# Designing a minibinder for a Fic/DOC protein

The target is a Fic/DOC family protein from Thalassolituus.

Target sequence: MAELIASPVGPTFDSEHLCSIHNRLFGDVYPWAGQFRCTEISKGGMLFLPYAAIHRMICDVFSELHAEGLLQGLSKEAFAYRAAYYLGRINMIHPFREGNGRTQRILIDQLAELSGYAFEWSAVSGEQMAIACIAARQRLPDFSRHERLLALHTVDLP

Starting binder: SNSEDEIVMPAETTLYRLRMFAKEGGLSLKQIADWAKKQIAQYKNPEIKANNEKALKEFEKDI

Co-folded model of the target and the binder:
């Protein structure tokens, strides 16, 4: 049975959803696409979450998101601030070997679509995003940079 | 170039992250310390290594 599995990246907002986005993006690029990493990683000497804890912590993030009603019913500004929190949380975990940034942005785009919003990611420089990610990882996590970037670039869907 | 890779994080930031991993990650303080020691041993940049070793020594006092 050869079946084209048109696996629509459905908006279930759980570990399966996040992995499905990664698989859709990188399935032709990496043999491990769609799978959480089994290796430890770091950037600039910043340790990311031990891989043994990824599944549990990602599940906790999505449970929190669901308890917050998938951020539905919020004004555009409030939505952007809350979305930045979840973006920062997942970025801190860094669940994949590569492709975390694009995967995270698509998840957040799907979340925004539920509320009738979209982000203009092209207006955000790579440097601005890198600074925001570092700030979110600091001693007292500072999500304000993600909040500002998302708030400035959130638009209503036509 | 990736500007994020050019930033050397201070020891205080690493210490905070180790404490958060233990608190939220479902791993014991000793498990986090043992894991961190192995990761830090692999660093080649001496400033990065020294900052992380300083943080680990402080974290181990929590055990």
């Amino acid at each position: 049975m050869a079946e084209l599995i048109a696996s629509p990246v459905g908006p279930t907002f759980d570990s399966e959803h996040l992995c499905s986005i990664h698989n859709r993006l990188f399935g032709d690029v990496y043999p491990w696409a769609g799978q959480f990493r089994c290796t430890e990683i770091s950037k600039g000497g910043m340790l990311f979450l031990p891989y043994a804890a990824i599944h549990r912590m990602i599940c906790d993030v999505f449970s929190e998101l669901h308890a917050e009603g998938l951020l539905q019913g919020l004004s555009k500004e409030a939505f952007a601030y809350r979305a930045a929190y979840y973006l920062g949380r997942i970025n801190m975990i860094h669940p994949f070997r590569e492709g975390n940034g694009r995967t995270q942005r698509i998840l957040i785009d799907q979340l925004a679509e539920l509320s009738g919003y979209a982000f203009e990611w092209s207006a955000v420089s790579g440097e601005q995003m890198a600074i925001a990610c570092i700030a979110a990882r600091q001693r007292l996590p500072d999500f304000s940079r993600h909040e500002r970037l998302l708030a400035l670039h959130t638009v209503d869907l036509p | 170039s990736n500007s994020e890779d050019e930033i050397v994080m201070p020891a205080e930031t690493t210490l905070y992250r180790l404490r958060m991993f233990a608190k939220e990650g479902g791993l014991s303080l000793k498990q986090i310390a043992d894991w961190a020691k192995k990761q830090i041993a692999q660093y080649k940049n001496p400033e990065i290594k020294a900052n992380n070793e300083k943080a680990l020594k402080e974290f181990e006092k929590d055990i």

All structures and binding changes here are computed predictions, and none has been checked by experiment.

## The surface around target Glu40 and Pro50

What is the net effect of editing binder Thr13 to Ser and Trp35 to Leu? Thr13 grazes target Arg137, Gln138 and Arg139. Trp35, in helix 2, hydrogen-bonds to target Glu40 and rests against Leu47 and Pro50.

Result: A predicted loss in binding, so the starting design remains the baseline. The variant cannot be placed reliably. Leucine may cover this surface less well than a flat ring.

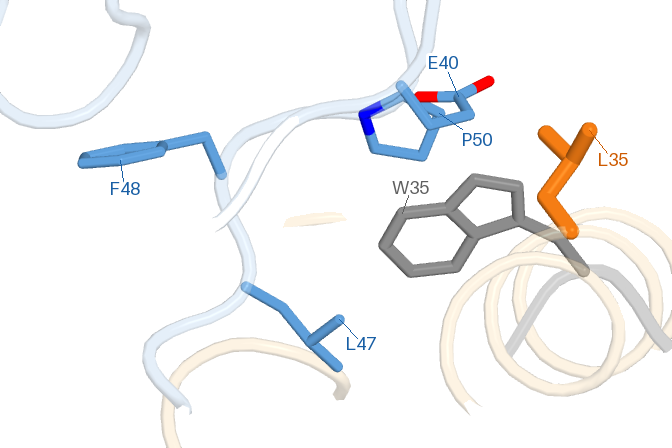
Binder Trp35 to Leu, with the old side chain gray, the new one orange, and target Glu40, Leu47 and Pro50 blue. Dashes in these pictures mark polar contacts in a single prediction; some don't hold up in repeat predictions, and the text doesn't count them.

Does binding tighten with binder Met9 to Glu, Trp35 to Tyr and Tyr43 to Val? Loop residues Met9 and Tyr43 touch target Met46 and Gly45 respectively, and Tyr43 hydrogen-bonds to that glycine's backbone.

Result: No, predicted binding is essentially unchanged, and the baseline stays. Glu9 still meets target Met46, while Val43 hardly reaches Gly45. Tyr35 covers target Glu40 and Pro50 and hydrogen-bonds to the Phe48 backbone, perhaps offsetting the lost contacts.

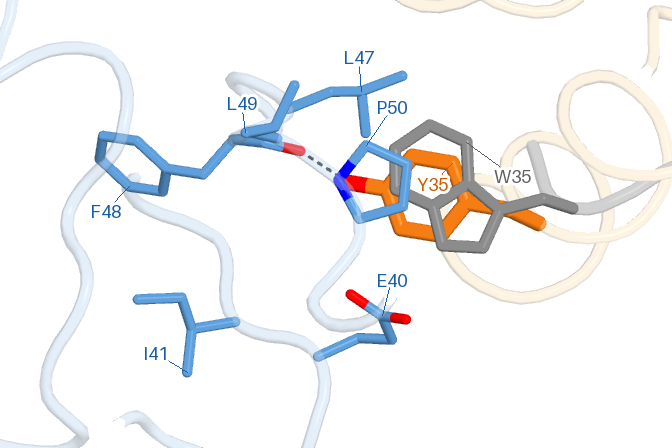
Binder Trp35 to Tyr beside target Glu40, Phe48 and Pro50.

Would editing binder Ile7 to Ala and Leu27 to Val give a better design? Both sit in loops, Ile7 brushing target Gly44 and Leu27 resting on target Pro50.

Result: No, a worse binder is predicted, with no dependable pose. Both side chains shrink, which may cost nonpolar contact.

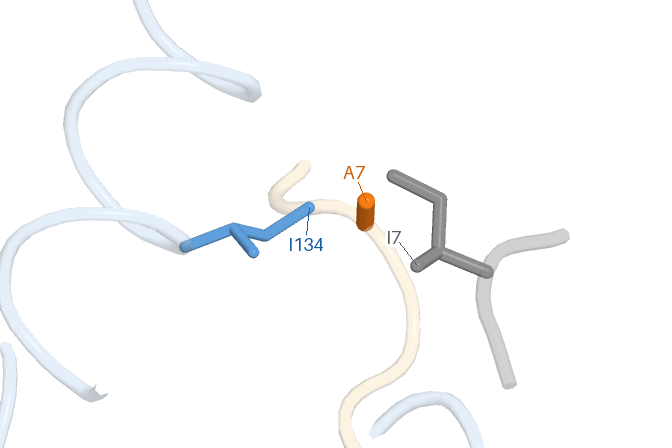
Binder Ile7 to Ala, overlaid on the earlier pose, near target Ile134.

Is binding stronger or weaker with binder Ser3 to Ala and Phe21 to Met? Ser3 has no steady partner, whereas Phe21, in helix 1, lies against target Leu47, Phe48, Leu49 and Pro50.

Result: Weaker, by prediction, and the new contacts are uncertain. Flexible methionine may fit this hydrophobic stretch less well than a rigid ring.

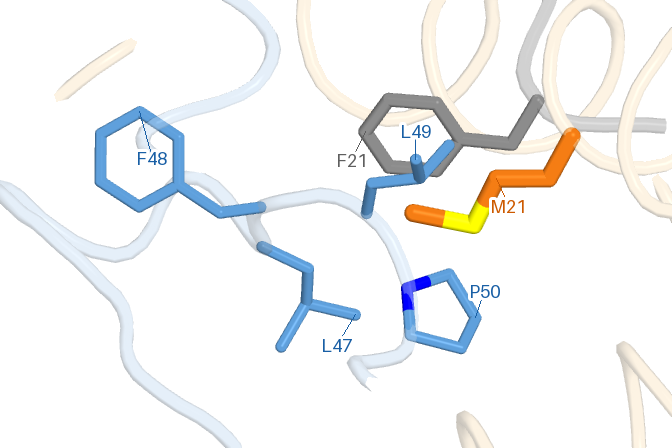
Binder Phe21 to Met beside target Leu47 through Pro50.

## The target's Gly45 loop and its surroundings

Is the binder improved by editing its Gln39 to Val and Asn52 to Arg? Gln39, in helix 2, touches target Glu40 and Leu47. Asn52, in helix 3, hydrogen-bonds to the target's Gly45 backbone.

Result: It appears not; predicted binding worsens and no clear pose emerges. Arginine may be too long to replace asparagine's hydrogen bond, though valine, which suits helices poorly, could share the blame.

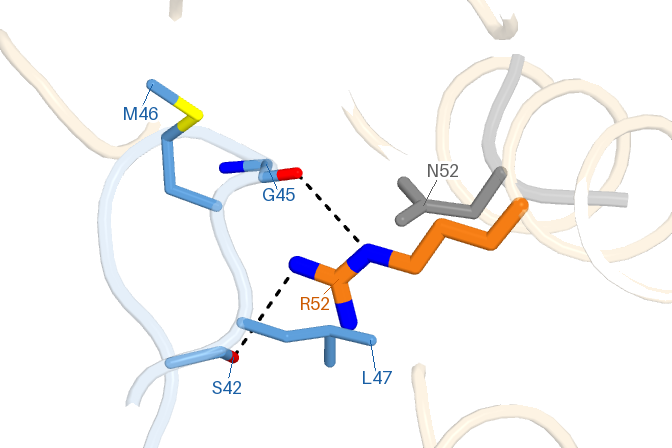
Binder Asn52 to Arg near target Ser42, Gly45 and Met46.

Do binder Tyr16 to Gln and Trp35 to Gln improve complementarity? Tyr16, in helix 1, contacts target Gln138, Arg139 and Pro141, while Trp35 covers target Glu40, Leu47 and Pro50.

Result: No, modelled binding worsens, and the binder's placement is uncertain. Trading two aromatic rings for flexible polar groups probably removes useful packing.

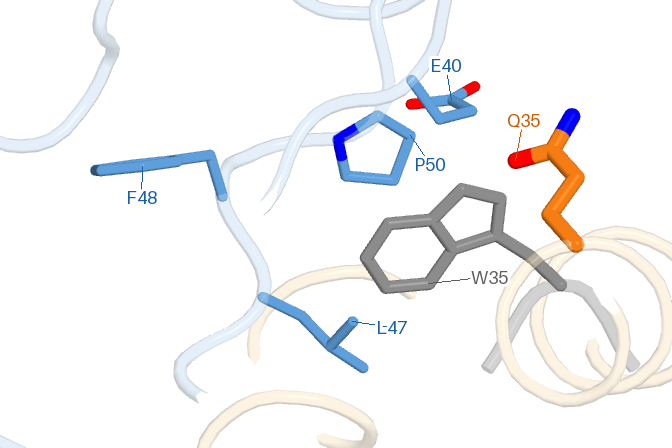
Binder Trp35 to Gln beside target Glu40, Leu47 and Pro50.

What is the net effect of editing binder Met9 to Ile and Tyr43 to Phe? Met9 leans on target Met46, and Tyr43 hydrogen-bonds to the target's Gly45 backbone.

Result: A large predicted gain, and this design becomes the baseline. Ile9 keeps the Met46 contact. Phe43 loses the hydrogen bond but lies against target Ser42, Gly45 and Leu47. Without a hydroxyl to accommodate, the ring may settle more fully onto the loop, although Ile9 could also contribute.

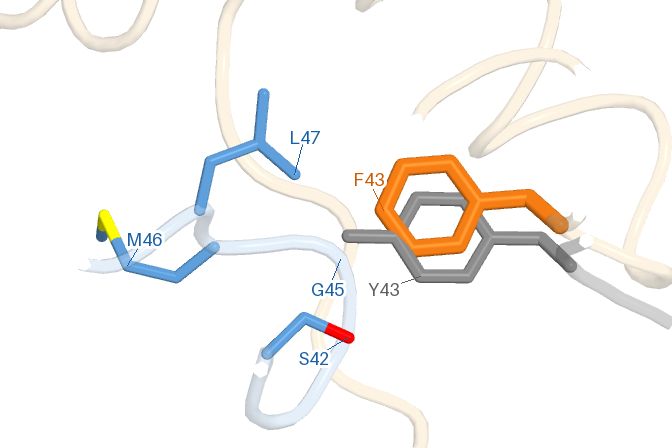
Binder Tyr43 to Phe beside target Ser42, Gly45 and Leu47.

Does binding tighten with binder Glu4 to Asp and Asn52 to Arg? In the baseline, loop residue Glu4 touches target Ile134 and forms a salt bridge with Arg137. Asn52 still bonds to target Gly45.

Result: No; predicted binding is far weaker, with no trustworthy pose. Aspartate keeps the charge but may fall short of Arg137, and Arg52 is again a suspect.

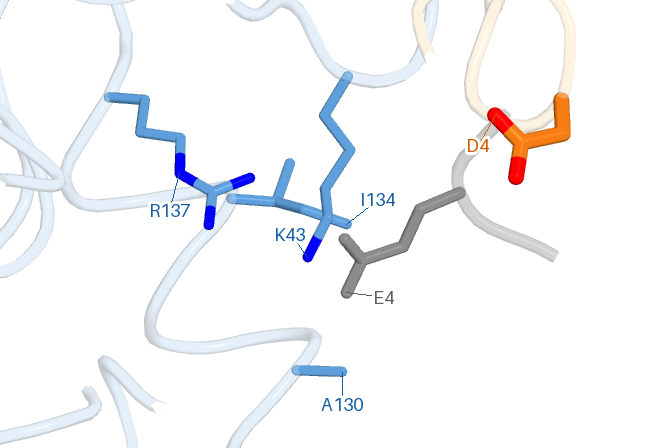
Binder Glu4 to Asp, overlaid on the earlier pose, near target Ile134 and Arg137.

## Target Pro50 and the adjoining helix

Would editing binder Leu27 to Met and Ile48 to Gln give a better design? Leu27 touches target Pro50, and Ile48, in helix 3, touches target Gly45.

Result: No, an equivalent binder is predicted, and neither edit is kept. Both contacts persist, Gln48 hydrogen-bonds to the target's Gly44 backbone, and binder Ile9 reaches Gly45. The added bond may only repay the cost of taking glutamine out of water.

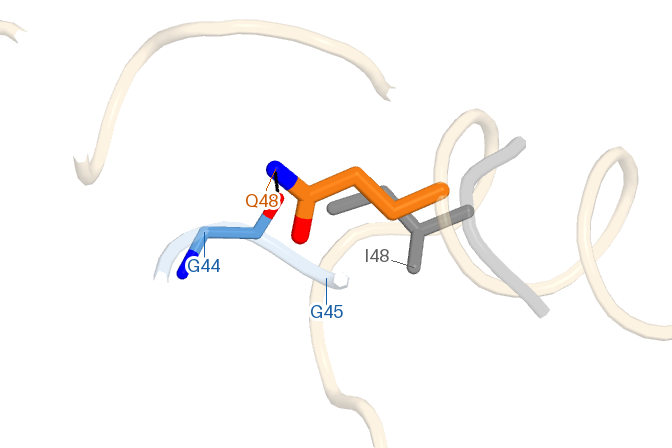
Binder Ile48 to Gln beside target Gly44 and Gly45.

Is binding stronger or weaker with binder Glu6 to Asp and Leu27 to Phe? Loop residue Glu6 makes no lasting target contact, and Leu27 meets target Pro50.

Result: Stronger, by prediction, and both edits join the baseline. Phe27 spans target Pro50 and Ala53, and the backbone of binder Glu24 gains a hydrogen bond to target Arg56. Asp6 finds no partner, so the broader ring is the likelier cause, though it is not tested alone.

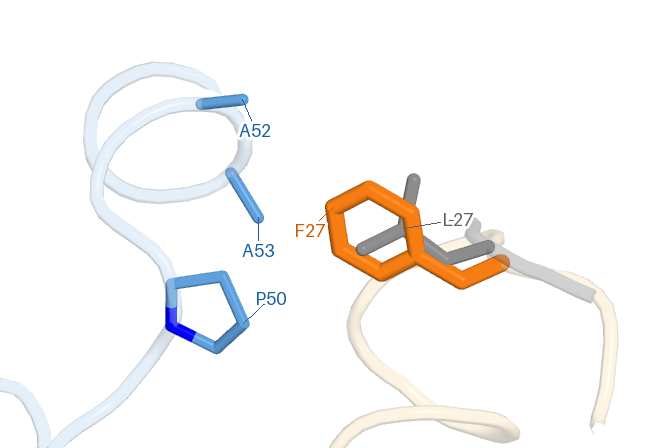
Binder Leu27 to Phe near target Pro50, Ala52 and Ala53, with the old binder overlaid on the new pose.

Is the binder improved by editing its Phe21 to Trp and Glu24 to Val? Phe21 covers target Leu47 through Pro50. Glu24, also in helix 1, touches target Met57 and bonds to Arg56 through its own backbone.

Result: It appears not; predicted binding worsens greatly. The same contacts remain, so they do not explain the loss. Tryptophan's bulk or the missing negative charge could be responsible.

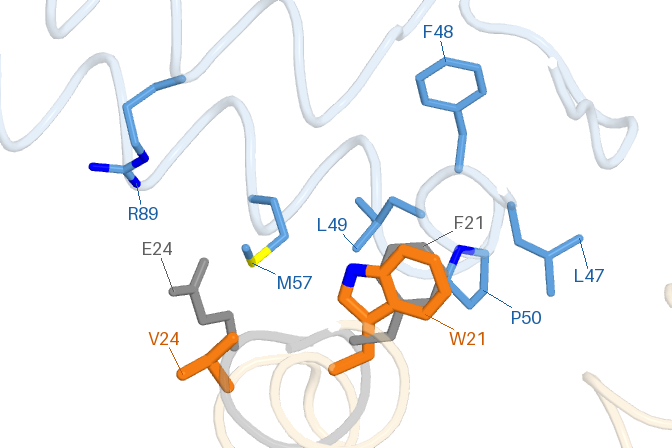
Binder Phe21 to Trp and Glu24 to Val near target Leu47 through Pro50, Met57 and Arg89.

## The target helices bearing Arg56, Met92 and Ile134

Do binder Asn2 to Asp, Thr13 to Asp and Trp35 to Phe improve complementarity? Neither Asn2, in the opening loop, nor Thr13, in helix 1, now holds a target contact. Trp35 bonds to target Glu40 and touches Leu47 and Pro50.

Result: Yes, predicted binding improves, and all three edits enter the baseline. Phe35 covers target Glu40 and Pro50, suggesting that the ring matters more than the hydrogen bond. Asp13 skims target Ile134, Arg137 and Gln138, while Asp2 sits near like-charged target Glu98. The pose shifts: binder Pro10 meets target Ile134, and binder Tyr16 lies against target Arg137 and bonds to its backbone. This may explain the gain, but no single edit can be credited.

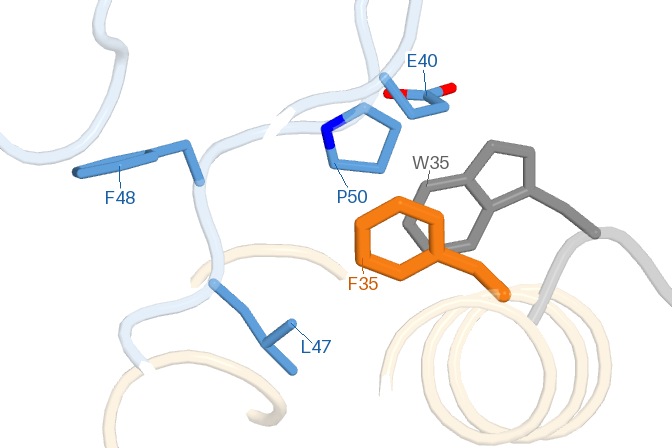
Binder Trp35 to Phe beside target Glu40, Leu47 and Pro50.

What is the net effect of editing binder Gly25 to Arg and Asn52 to Tyr? The backbone of Gly25, in helix 1, hydrogen-bonds to target Arg56, and Asn52 bonds to target Gly45.

Result: A large predicted loss, with no settled pose. Arg25 may repel target Arg56, and tyrosine may be too bulky for asparagine's place.

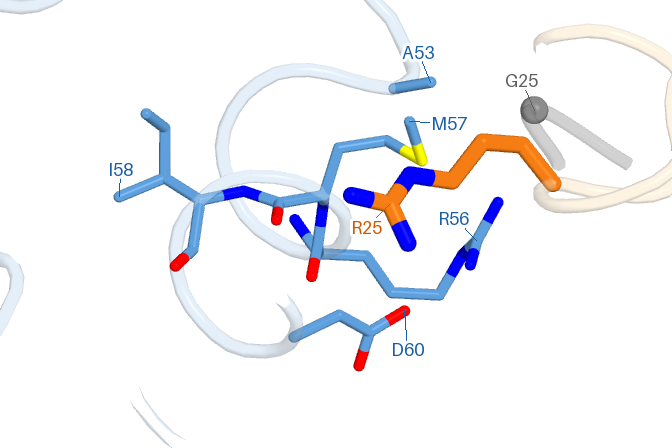
Binder Gly25 to Arg, overlaid on the earlier pose, near target Ala53, Arg56 and Met57.

Does binding tighten with binder Met20 to Gln and Gly25 to Ser? Met20, in helix 1, rests against target Met92, and Gly25 bonds to target Arg56.

Result: No; predicted binding is far weaker. Ser25 keeps the backbone bond, but Gln20 has no steady contact. The pose shifts, undoing binder Pro10's contact with target Ile134 and binder Tyr16's bond to target Arg137, despite new packing elsewhere. Losing the hydrophobic methionine pairing is a plausible cause.

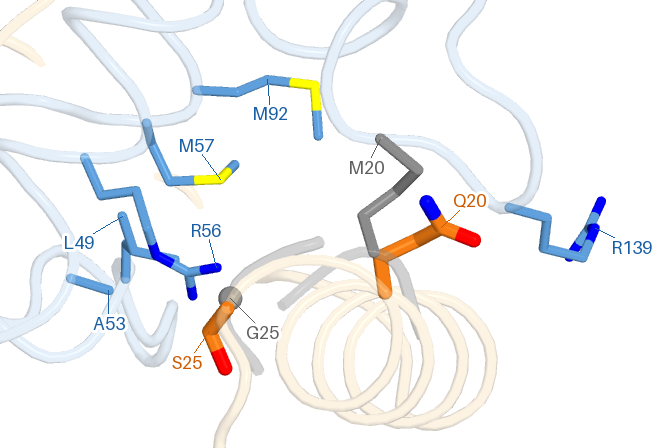
Binder Gly25 to Ser and Met20 to Gln near target Arg56, Met57 and Met92.

## The hydrophobic centre and its rim

Would editing binder Phe21 to Arg and Ile48 to Ser give a better design? Phe21 now touches target Met92 as well as Leu47 through Pro50, and Ile48 meets target Gly44.

Result: No, a far worse binder is predicted, and its contacts cannot be assigned. Burying a charge among nonpolar residues is probably costly, and serine offers less packing than isoleucine.

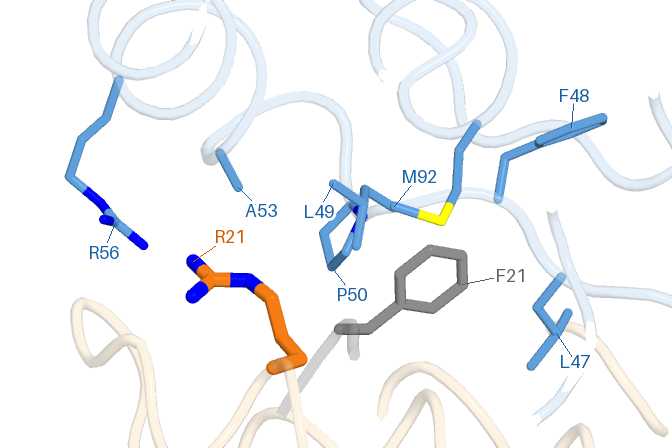
Binder Phe21 to Arg near target Leu47 through Pro50, Arg56 and Met92.

Is binding stronger or weaker with binder Ser1 to Lys, Ser3 to His and Ala36 to Leu? Ser1 grazes target Arg102, Ser3 lacks a steady partner, and Ala36, in helix 2, just reaches target Leu47.

Result: Weaker, by prediction. Lys1 holds no contact, His3 meets target Glu127 and Ala130, and Leu36 presses against target Leu47. The pose shifts, again sacrificing the binder's Pro10 contact and Tyr16 hydrogen bond, which may outweigh the added packing.

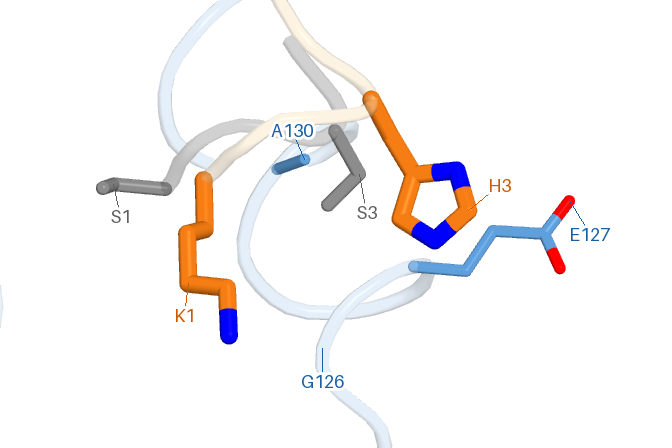
Binder Ser3 to His and Ser1 to Lys near target Glu127 and Ala130, with the old binder overlaid on the new pose.

Is the binder improved by editing its Phe21 to Ser and Phe43 to Tyr? Phe21 covers target Leu47 through Pro50 and Met92, while Phe43 contacts target Ser42, Gly45 and Leu47.

Result: It appears not; predicted binding worsens greatly, leaving the pose unresolved. Serine probably leaves the hydrophobic patch uncovered, and the restored hydroxyl of Tyr43 may add to the loss.

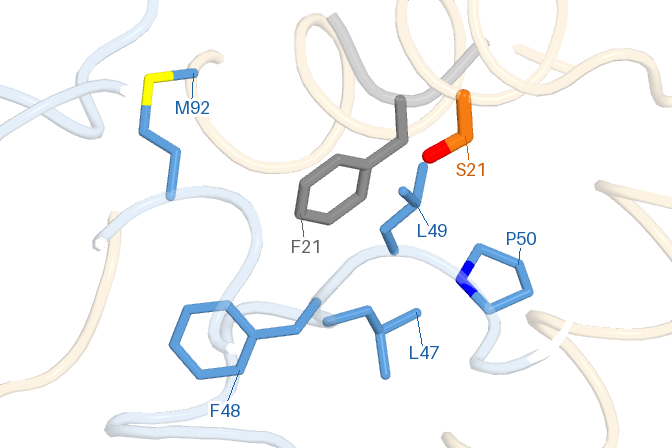
Binder Phe21 to Ser beside target Leu47 through Pro50 and Met92.

## The whole interface

The best design carries Asn2 to Asp, Glu6 to Asp, Met9 to Ile, Thr13 to Asp, Leu27 to Phe, Trp35 to Phe and Tyr43 to Phe. Its interface is confidently modelled, and it is predicted to bind far better than the start.

Final binder: SDSEDDIVIPAEDTLYRLRMFAKEGGFSLKQIADFAKKQIAQFKNPEIKANNEKALKEFEKDI

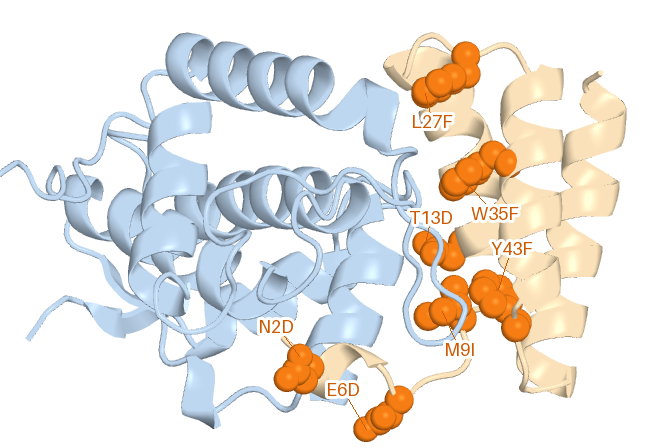
The final complex, with the target pale blue, the binder pale orange, and side chains that differ from the start as orange spheres.

Because the edits come in groups, each position's needs are inferred. The predictions favor aromatic rings along the target loop from Glu40 to Pro50: phenylalanine at binder positions 21, 27, 35 and 43. They also favor nonpolar binder residues such as Ile9 against target Met46 and Ile134, and Met20 against target Met92.

The favored design keeps polar anchors too. Binder Tyr16, Arg17 and Asn52 bond to the backbones of target Arg137, Leu47 and Gly45 respectively. Binder Glu24 forms a salt bridge with target Arg89, and the backbones of Glu24 and Gly25 hold target Arg56.

The predictions argue against replacing binder Phe21, removing the ring at 35, shrinking 27, making 20 polar, putting a positive charge at 25, or placing a bulky side chain at 52.